Designing a Nanobody Against Phosphoribosylpyrophosphate Synthetase from Pontibacter

The target, phosphoribosylpyrophosphate synthetase (possibly one domain of it): MPQYTTFSEAIRDMRERGFTRTFTIQQQELFCPDTGSSLPPERLTLVEHHRVQAPDTLEGEREVYGFRTDDNVLGLMTSTYAAYDPAGFAAVFERCRKGRS
The starting binder, a nanobody of 125 residues: QVQLQESGGGLVQAGGSLRLSCAASGHTDYFAIMGWFRQAPGKEREFVGAINLSGGRTSYADSVKDRFTISRDNAKNTVYLEMNNLKPEDTAVYYCAAKFFAHGSSSAERGYAYWGQGTQVTVSS

Both chains are numbered sequentially from their first residue, so the nanobody's numbers follow no antibody scheme. Every structure and every change in binding described here is calculated; none has been measured at the bench.

Look at the site first. The target offers two kinds of surface. One is greasy: Pro86, Phe89, Ala90 and Phe93 on helices, with Ala82 and Ala83 close by. The other is charged: Glu59, Glu61 and Glu63 form an acidic stretch, Arg51 sits among the strands, and Glu94 and Lys98 lie near the greasy patch. The starting nanobody meets the greasy side with Phe100 and Phe101 from CDR3, and Tyr30 from CDR1 packs on Leu46, His49, Phe93 and Lys98. On the acidic side, CDR2 supplies Asn52, which hydrogen-bonds to Glu61, and Arg57, which hydrogen-bonds to the backbone of Glu59.

What is the net effect on binding when the parent sequence takes three CDR3 swaps, Phe100Leu, Phe101Gly and Ala102Pro? In the parent, Phe100 packs on the target's Phe89, Ala90 and Phe93, Phe101 fills a pocket from Tyr65 to Phe89, and Ala102 rests on Glu59 and Glu61. The prediction is a large net loss, and the parent sequence stays. The model settles on no reliable placement for this mutant, so there are no new contacts to read. Glycine has no side chain to replace the ring of Phe101, which may be part of the trouble, but the three swaps can't be separated.

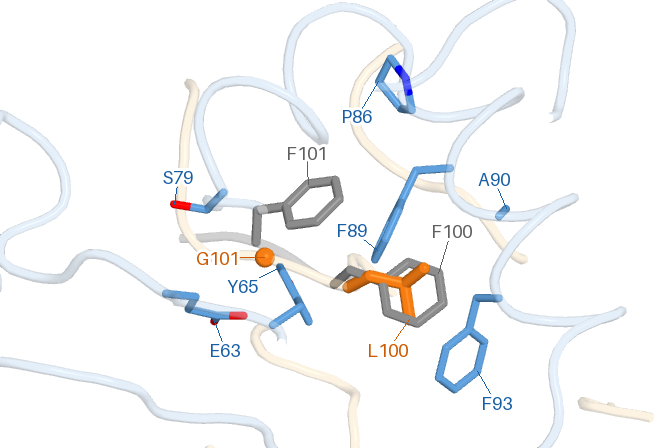
Phe100Leu and Phe101Gly, shown with the target's Glu63, Tyr65, Ser79, Pro86, Phe89, Ala90 and Phe93; old side chains are gray, new ones orange and target residues blue. In every panel, a dashed line is a polar contact in that particular model; a bond that most other predictions lack is treated as absent in the text.

True or false: His27Tyr, Asp29Gln and Phe100Trp together would boost the binder's affinity for the target. His27 in CDR1 packs on Phe93 and Lys98, Asp29 makes only slight contact with His49 and Arg51, and Phe100 sits on its greasy patch. False; predicted affinity goes down, and by a lot, so the parent is unchanged. Again the modelled complex is too uncertain to show contacts. Tryptophan is bulkier than phenylalanine and may not fit at position 100, though either CDR1 swap could share the blame.

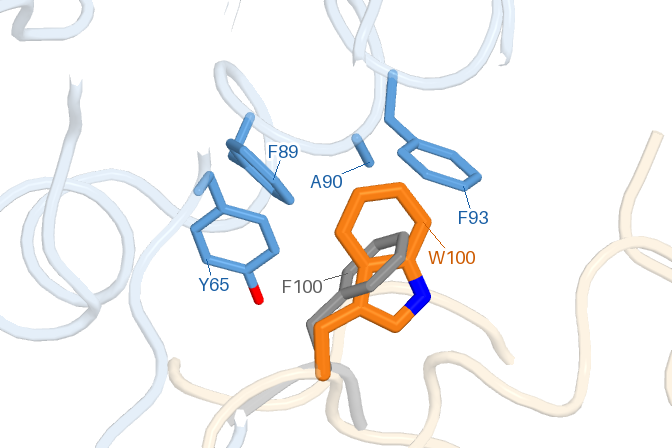
Phe100Trp, shown with the target's Tyr65, Phe89, Ala90 and Phe93.

Should Phe31Leu go into the affinity-maturation round? Phe31, in CDR1, meets the target through its backbone, which hydrogen-bonds to Arg51. Optional; predicted binding seems about the same, and the parent sequence is kept. Leu31 makes the same backbone bond. Gln1 gains a backbone bond to Glu94, while Ala32 loses its packing on Arg51. If the backbone does the work here, exchanging one greasy side chain for another should matter little.

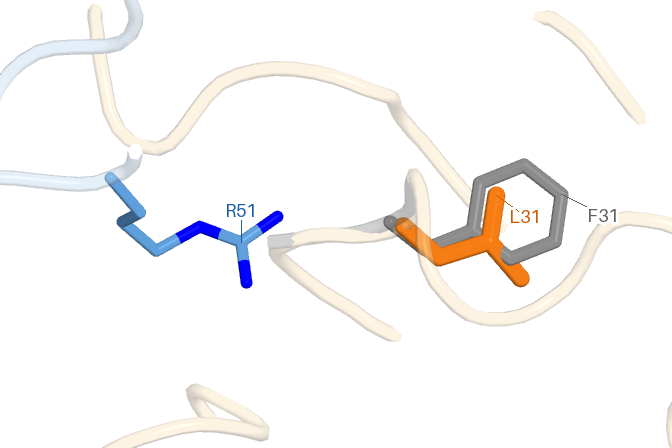
Phe31Leu, shown with the target's Arg51.

So if I introduce Ala32Asn, Phe100Leu and Gly104Arg, does binding go down? Ala32 packs on Arg51, Phe100 on Phe89, Ala90 and Phe93, and Gly104 gives a backbone hydrogen bond to Glu59. Yes, it is predicted to drop, and the mutant is set aside. Yet the contacts look richer. Asn32 hydrogen-bonds to Glu61 and Glu63, Leu100 keeps its packing and adds a backbone bond to Arg51, and Arg104 merely repeats the backbone bond of the glycine. Phe101 does give up Tyr65, but it gains Glu63. These contacts don't explain the loss.

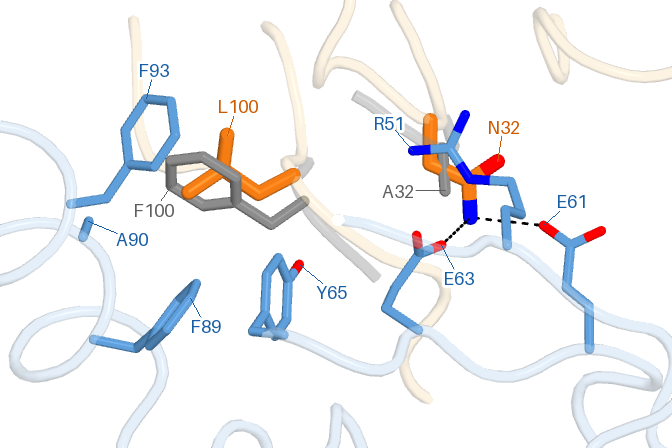
Phe100Leu and Ala32Asn, shown with the target's Arg51, Glu61, Glu63, Tyr65, Phe89, Ala90 and Phe93.

Say we engineer Ser106Arg into the binder. Gain, loss, or no real change in binding? Ser106, in CDR3, has no steady contact with the target. Gain, by prediction, and this mutant becomes the new parent sequence. Arg106 forms a salt bridge with Glu59. Around it, Asn52 adds a hydrogen bond to Glu59, Ser54 bonds to Glu61, and Arg57 now makes a salt bridge with Glu59 too. Gly104 loses its backbone bond, a small price. The likely reason is charge: a positive side chain meets an acidic stretch.

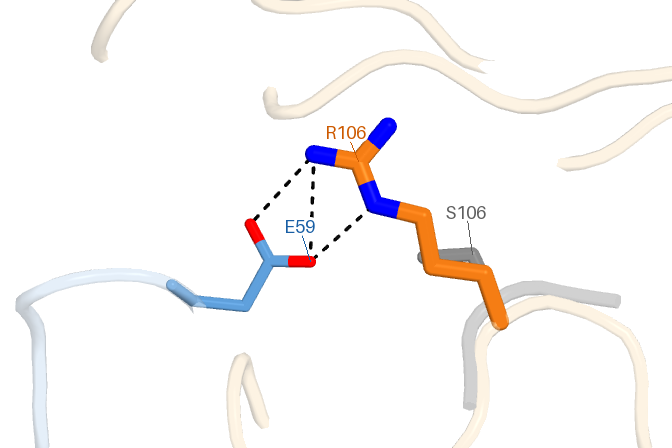
Ser106Arg, shown with the target's Glu59.

Classify the effect of Ile33Trp, Ser54Asn and Phe100Tyr on binding to the target as increased, decreased, or unchanged. Ile33 in CDR1 only grazes Glu59, Ser54 in CDR2 hydrogen-bonds to Glu61, and Phe100 packs as before. Decreased, and steeply, in the model; the parent stays. Trp33 still only grazes Glu59, and Tyr100 packs on the same three residues as Phe100. Asn54 packs on Arg51 instead of bonding to Glu61, and Asn52 loses its bond to Glu59. Those lost polar contacts may contribute, but no single swap can be blamed.

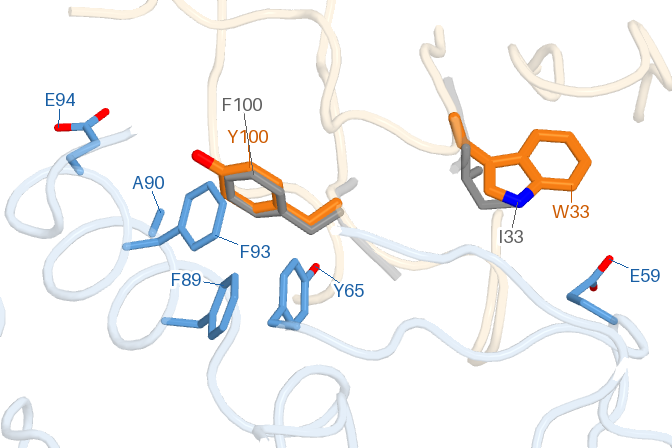
Phe100Tyr and Ile33Trp, shown with the target's Glu59, Tyr65, Phe89, Ala90, Phe93 and Glu94.

What is the net effect on binding of Ala32Phe, made alone? Ala32 is a small residue packed on Arg51. A large net loss is predicted, so the swap is not kept. Phe32 reaches more of the target, packing on Arg51 and Glu61. But Asn52 loses its hydrogen bonds to both Glu59 and Glu61, and Arg57 loses its salt bridge with Glu59. The larger ring probably disturbs the polar contacts around it.

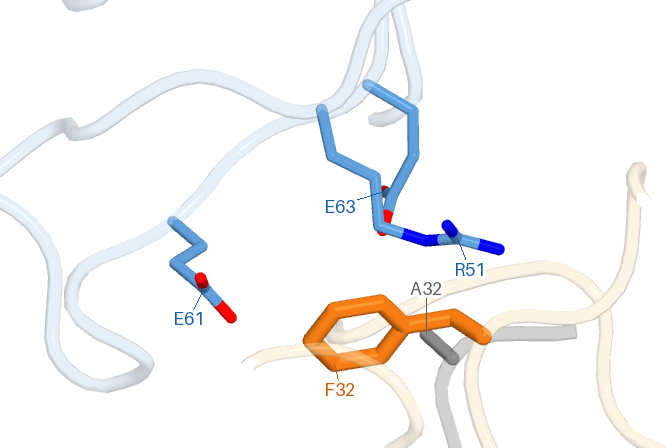
Ala32Phe, shown with the target's Arg51, Glu61 and Glu63.

True or false: Ala113Trp would boost the binder's affinity. Ala113, late in CDR3, has only a faint contact with Ala90. False; predicted affinity goes down, and the parent sequence stands. Trp113 does well locally, packing on Ala87 and Ala90 and hydrogen-bonding to Glu94. Elsewhere, Asn52 loses its bonds to Glu59 and Glu61, and Ser54 loses its bond to Glu61. It seems that the bulky side chain gains contacts in one place at the expense of the acidic side.

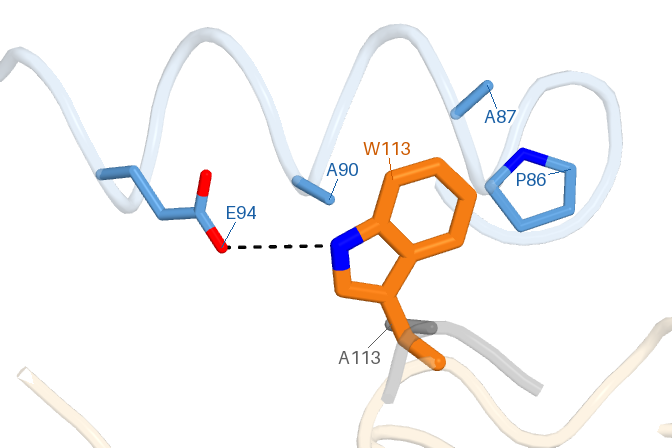
Ala113Trp, shown with the target's Pro86, Ala87, Ala90 and Glu94.

Should Tyr30Phe, Phe31Arg and Gly111Ser go into the affinity-maturation round? Tyr30 packs on Leu46, His49 and Phe93 and makes a backbone bond to Arg51, as does Phe31, while Gly111 just brushes Pro86. No; together they seem to undermine binding badly, by prediction, and the parent is unchanged. Phe30 keeps the packing but loses the backbone bond. Arg31 keeps its own backbone bond, Ser111 still only brushes Pro86, and Phe101 no longer packs there. Placing an arginine beside the target's Arg51 may add repulsion, though the other two swaps remain suspects.

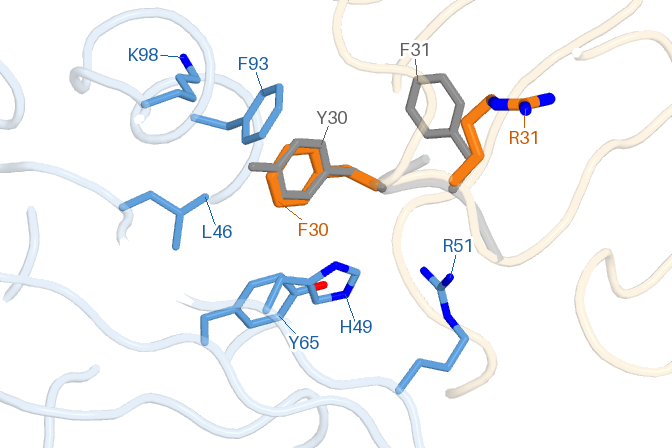
Tyr30Phe and Phe31Arg, shown with the target's Leu46, His49, Arg51, Tyr65, Phe93 and Lys98.

So if I introduce His27Met, does binding go down? His27 packs on Phe93 and Lys98. Yes, it is expected to drop, and the histidine stays in the parent. Met27 holds on to Phe93 but loses Lys98. The larger change is on the acidic side, where Asn52 loses both its glutamate bonds and Arg57 its salt bridge. Those losses fit the weaker prediction, though the contacts don't show why a swap at position 27 should cause them.

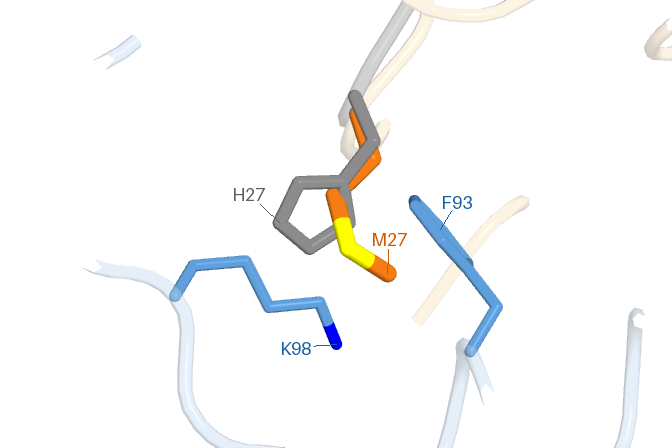
His27Met, shown with the target's Phe93 and Lys98.

Say we engineer Phe101Tyr, Ala113Val and Tyr114Gln into the binder. Gain, loss, or no real change? Phe101 packs on Tyr65, Ser79, Ala82, Ala83, Pro86 and Phe89. Ala113 lightly touches Ala90, and Tyr114 both packs on and hydrogen-bonds to Glu94. Loss, and a large one in the computed ranking; the parent remains. The model can't place this mutant dependably, so its contacts are unknown. Tyrosine would bring a polar hydroxyl into a mostly greasy pocket, which may be unwelcome, but the trio can't be untangled.

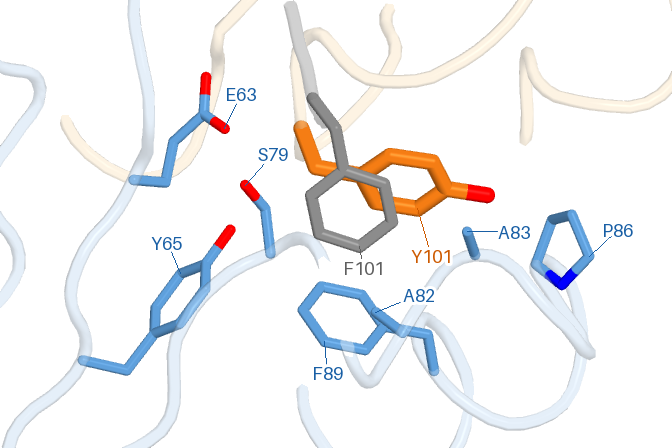
Phe101Tyr, shown with the target's Glu63, Tyr65, Ser79, Ala82, Ala83, Pro86 and Phe89.

Classify the effect of Tyr114Arg, on its own, as increased, decreased, or unchanged. Remember that Tyr114 packs on Glu94 and hydrogen-bonds to it. Decreased, and strongly, according to the model, so tyrosine is retained. Arg114 does form a salt bridge with Glu94 and still packs on it. Meanwhile Asn52 loses its bonds to Glu59 and Glu61, and Arg57 its salt bridge with Glu59. One new salt bridge probably doesn't repay the loss of several polar contacts.

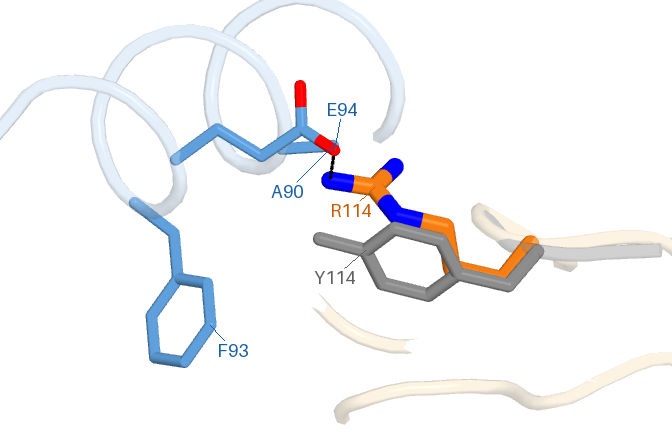
Tyr114Arg, shown with the target's Ala90, Phe93 and Glu94.

What is the net effect on binding of Gly111Leu? Gly111, in CDR3, barely meets Pro86. A net gain is predicted, and this mutant becomes the parent sequence. Leu111 packs on Pro86, and His103 picks up packing on Thr80. The simplest reading is that a greasy side chain now covers a greasy surface that glycine left bare.

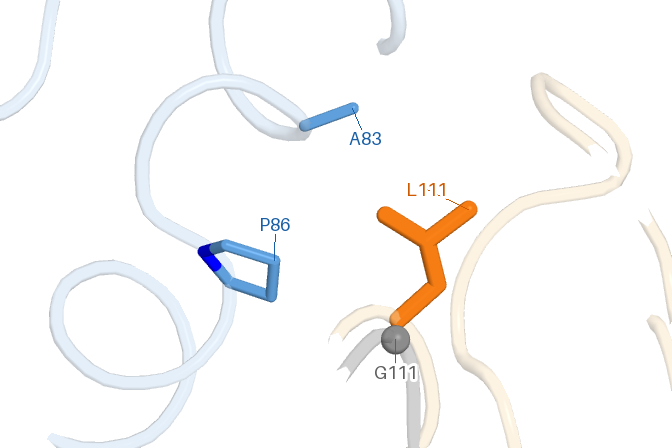
Gly111Leu, shown with the target's Ala83 and Pro86.

True or false: with this new parent, Phe31Leu would boost affinity. Phe31 now has only a marginal contact with Arg51. False; predicted affinity stays about level, and the parent is kept. Leu31 makes a backbone hydrogen bond to Arg51, while Ala32 loses its packing on the same residue. One modest contact gained and one lost may simply balance.

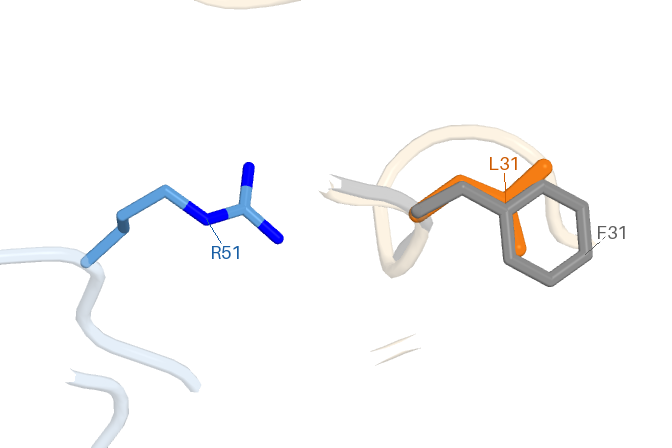
Phe31Leu in the Leu111 background, shown with the target's Arg51.

Should Tyr30Gln, Ala32Gln and Arg110Val go into the affinity-maturation round? Tyr30 packs on Leu46, His49 and Phe93, with a backbone bond to Arg51. Ala32 packs on Arg51, and the side chain of Arg110 hydrogen-bonds to the backbone of Ala83. No; predicted binding falls far, and the parent stays. No trustworthy arrangement emerges for this mutant. Glutamine lacks the aromatic ring of Tyr30, and valine can't make the hydrogen bond of Arg110, so either change could hurt.

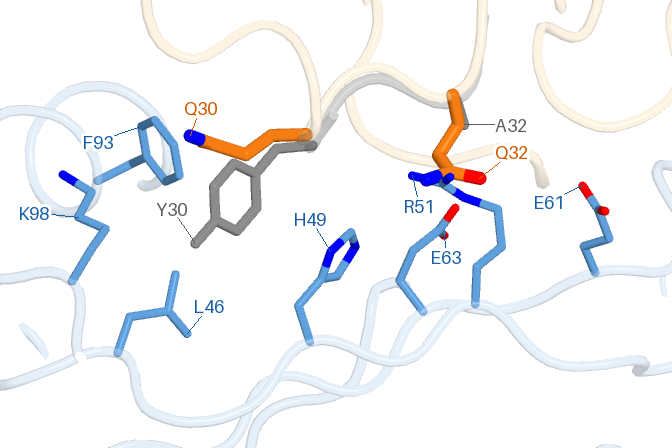
Tyr30Gln and Ala32Gln, laid onto the earlier design's pose, with the target's Leu46, His49, Arg51, Glu61, Glu63, Phe93 and Lys98.

So if I introduce Tyr30Phe, Phe100Leu and Arg110Glu, does binding go down? The three old residues make the contacts we have already met. Yes, it drops in the prediction, and the parent is unchanged. Phe30 keeps its packing and its backbone bond, and adds Lys98. Leu100 gains a backbone bond to Arg51 but lets go of Ala90. Glu110 only grazes Pro86, and Asn52 and Arg57 lose their contacts with the acidic stretch. Adding a negative charge against a target rich in glutamates is a plausible culprit, not a proven one.

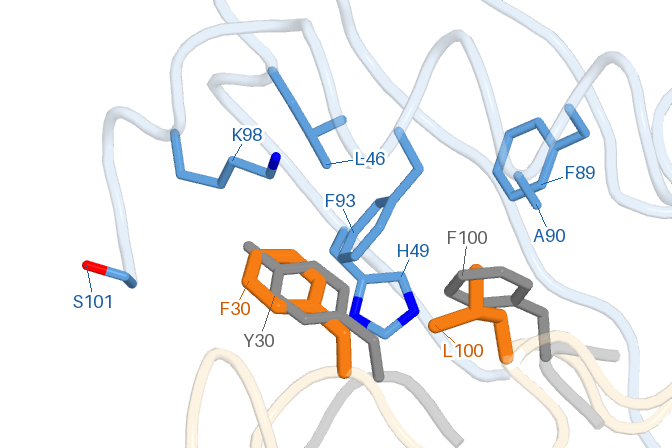
Tyr30Phe and Phe100Leu, shown with the target's Leu46, His49, Phe89, Ala90, Phe93, Lys98 and Ser101.

Say we engineer Phe31Leu, Phe100Leu and Glu109Gln into the binder. Gain, loss, or no real change? Phe31 makes marginal contact with Arg51, Phe100 packs on Phe89, Ala90 and Phe93, and Glu109 has no steady contact. Gain, by prediction, and the triple mutant is the new parent sequence. Leu31 and Leu100 each make a backbone bond to Arg51, and Leu100 keeps all its packing. Ile33 now packs on Glu59, though Ser54 loses its bond to Glu61. Gln109 still touches nothing steadily, but removing a negative charge may ease repulsion from the acidic target. Since Phe31Leu alone made no real difference in this same parent, the gain points to the other two swaps or to the combination.

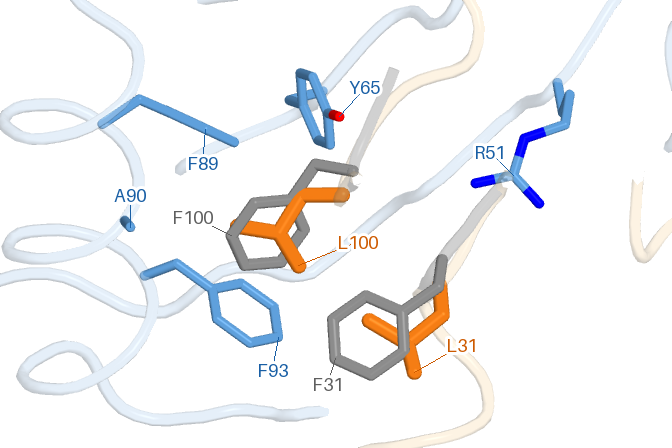
Phe100Leu and Phe31Leu, shown with the target's Arg51, Tyr65, Phe89, Ala90 and Phe93.

Classify the effect of Leu31Lys as increased, decreased, or unchanged. Leu31 offers its backbone bond to Arg51. Decreased, by a wide margin in the model, so leucine stays. Lys31 scarcely touches Arg51, Leu100 loses its backbone bond there, and His27 loses Lys98. His103 gains packing on Arg62 and a hydrogen bond to Ser79, without rescuing the prediction. Two positive charges near each other, Lys31 and Arg51, probably repel.

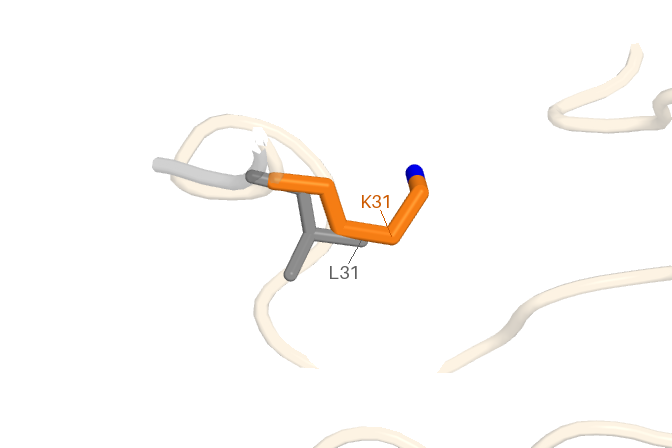
Leu31Lys, a position where no target residue lies close enough to be drawn.

What is the net effect on binding of Asn52His? Asn52, in CDR2, hydrogen-bonds to both Glu59 and Glu61. A net loss is predicted, and asparagine is kept. His52 bonds only to Glu61. Gly104 regains a backbone bond to Glu59, but Ile33 loses its packing on Glu59, and Ala102 its packing on Glu59 and Glu61. The thinner set of contacts with the acidic stretch is the likely reason.

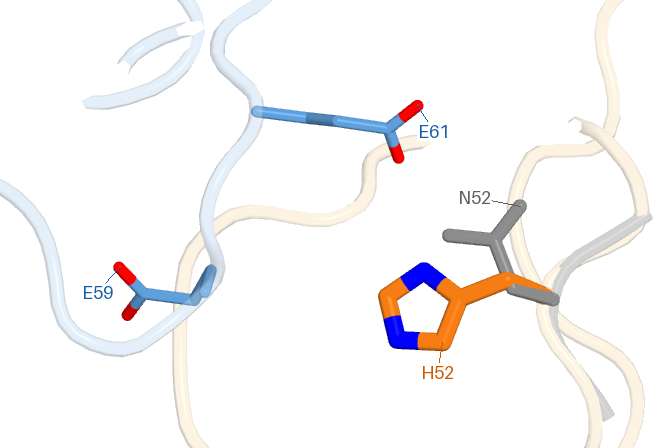
Asn52His, shown with the target's Glu59 and Glu61.

The overall best is therefore the parent sequence we now hold. It carries Phe31Leu, Phe100Leu, Ser106Arg, Glu109Gln and Gly111Leu, and is predicted to bind far better than the starting nanobody.

The best design: QVQLQESGGGLVQAGGSLRLSCAASGHTDYLAIMGWFRQAPGKEREFVGAINLSGGRTSYADSVKDRFTISRDNAKNTVYLEMNNLKPEDTAVYYCAAKLFAHGSRSAQRLYAYWGQGTQVTVSS

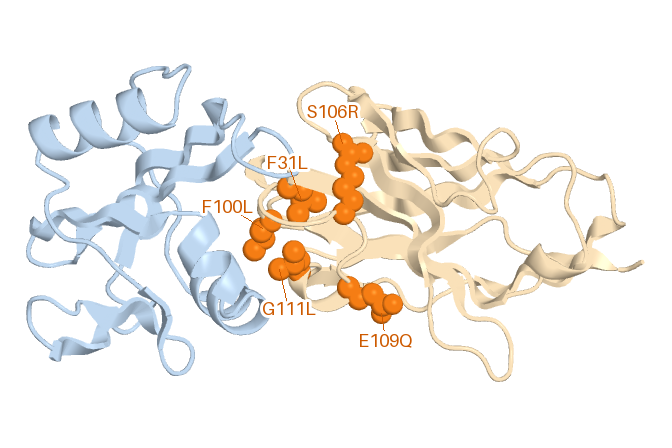
The whole final complex, with the target in pale blue, the binder in pale orange, and the side chains that differ from the start as orange spheres.

So what does this target want from a binder? On the acidic side, the predictions favor side chains that answer Glu59 and Glu61: arginine at 106, which helped on its own, and asparagine at 52, where histidine did worse. Several losing mutants also lost Asn52's bonds, so it pays to check that residue even when the swap is elsewhere.

On the greasy side, they favor leucine at 111 and a greasy residue at 100. Leucine at 100 appears in the best design but also in losing groups, so its own worth is unsettled. Keep phenylalanine at 101 and tyrosine at 30; their replacements lost, though only ever in company. The same doubt covers Arg110, whose side chain bonds to the target's backbone.

Near Arg51, keep position 31 greasy, since phenylalanine and leucine score alike, and avoid positive charge: lysine failed alone, and arginine failed in a group. Keep position 32 small, because phenylalanine there cost a great deal. His27, Ala113 and Tyr114 are also best left alone, as single swaps to methionine, tryptophan and arginine each lowered predicted binding. The broadest lesson is that a new contact is not automatically a gain: ask what the rest of the interface gives up for it.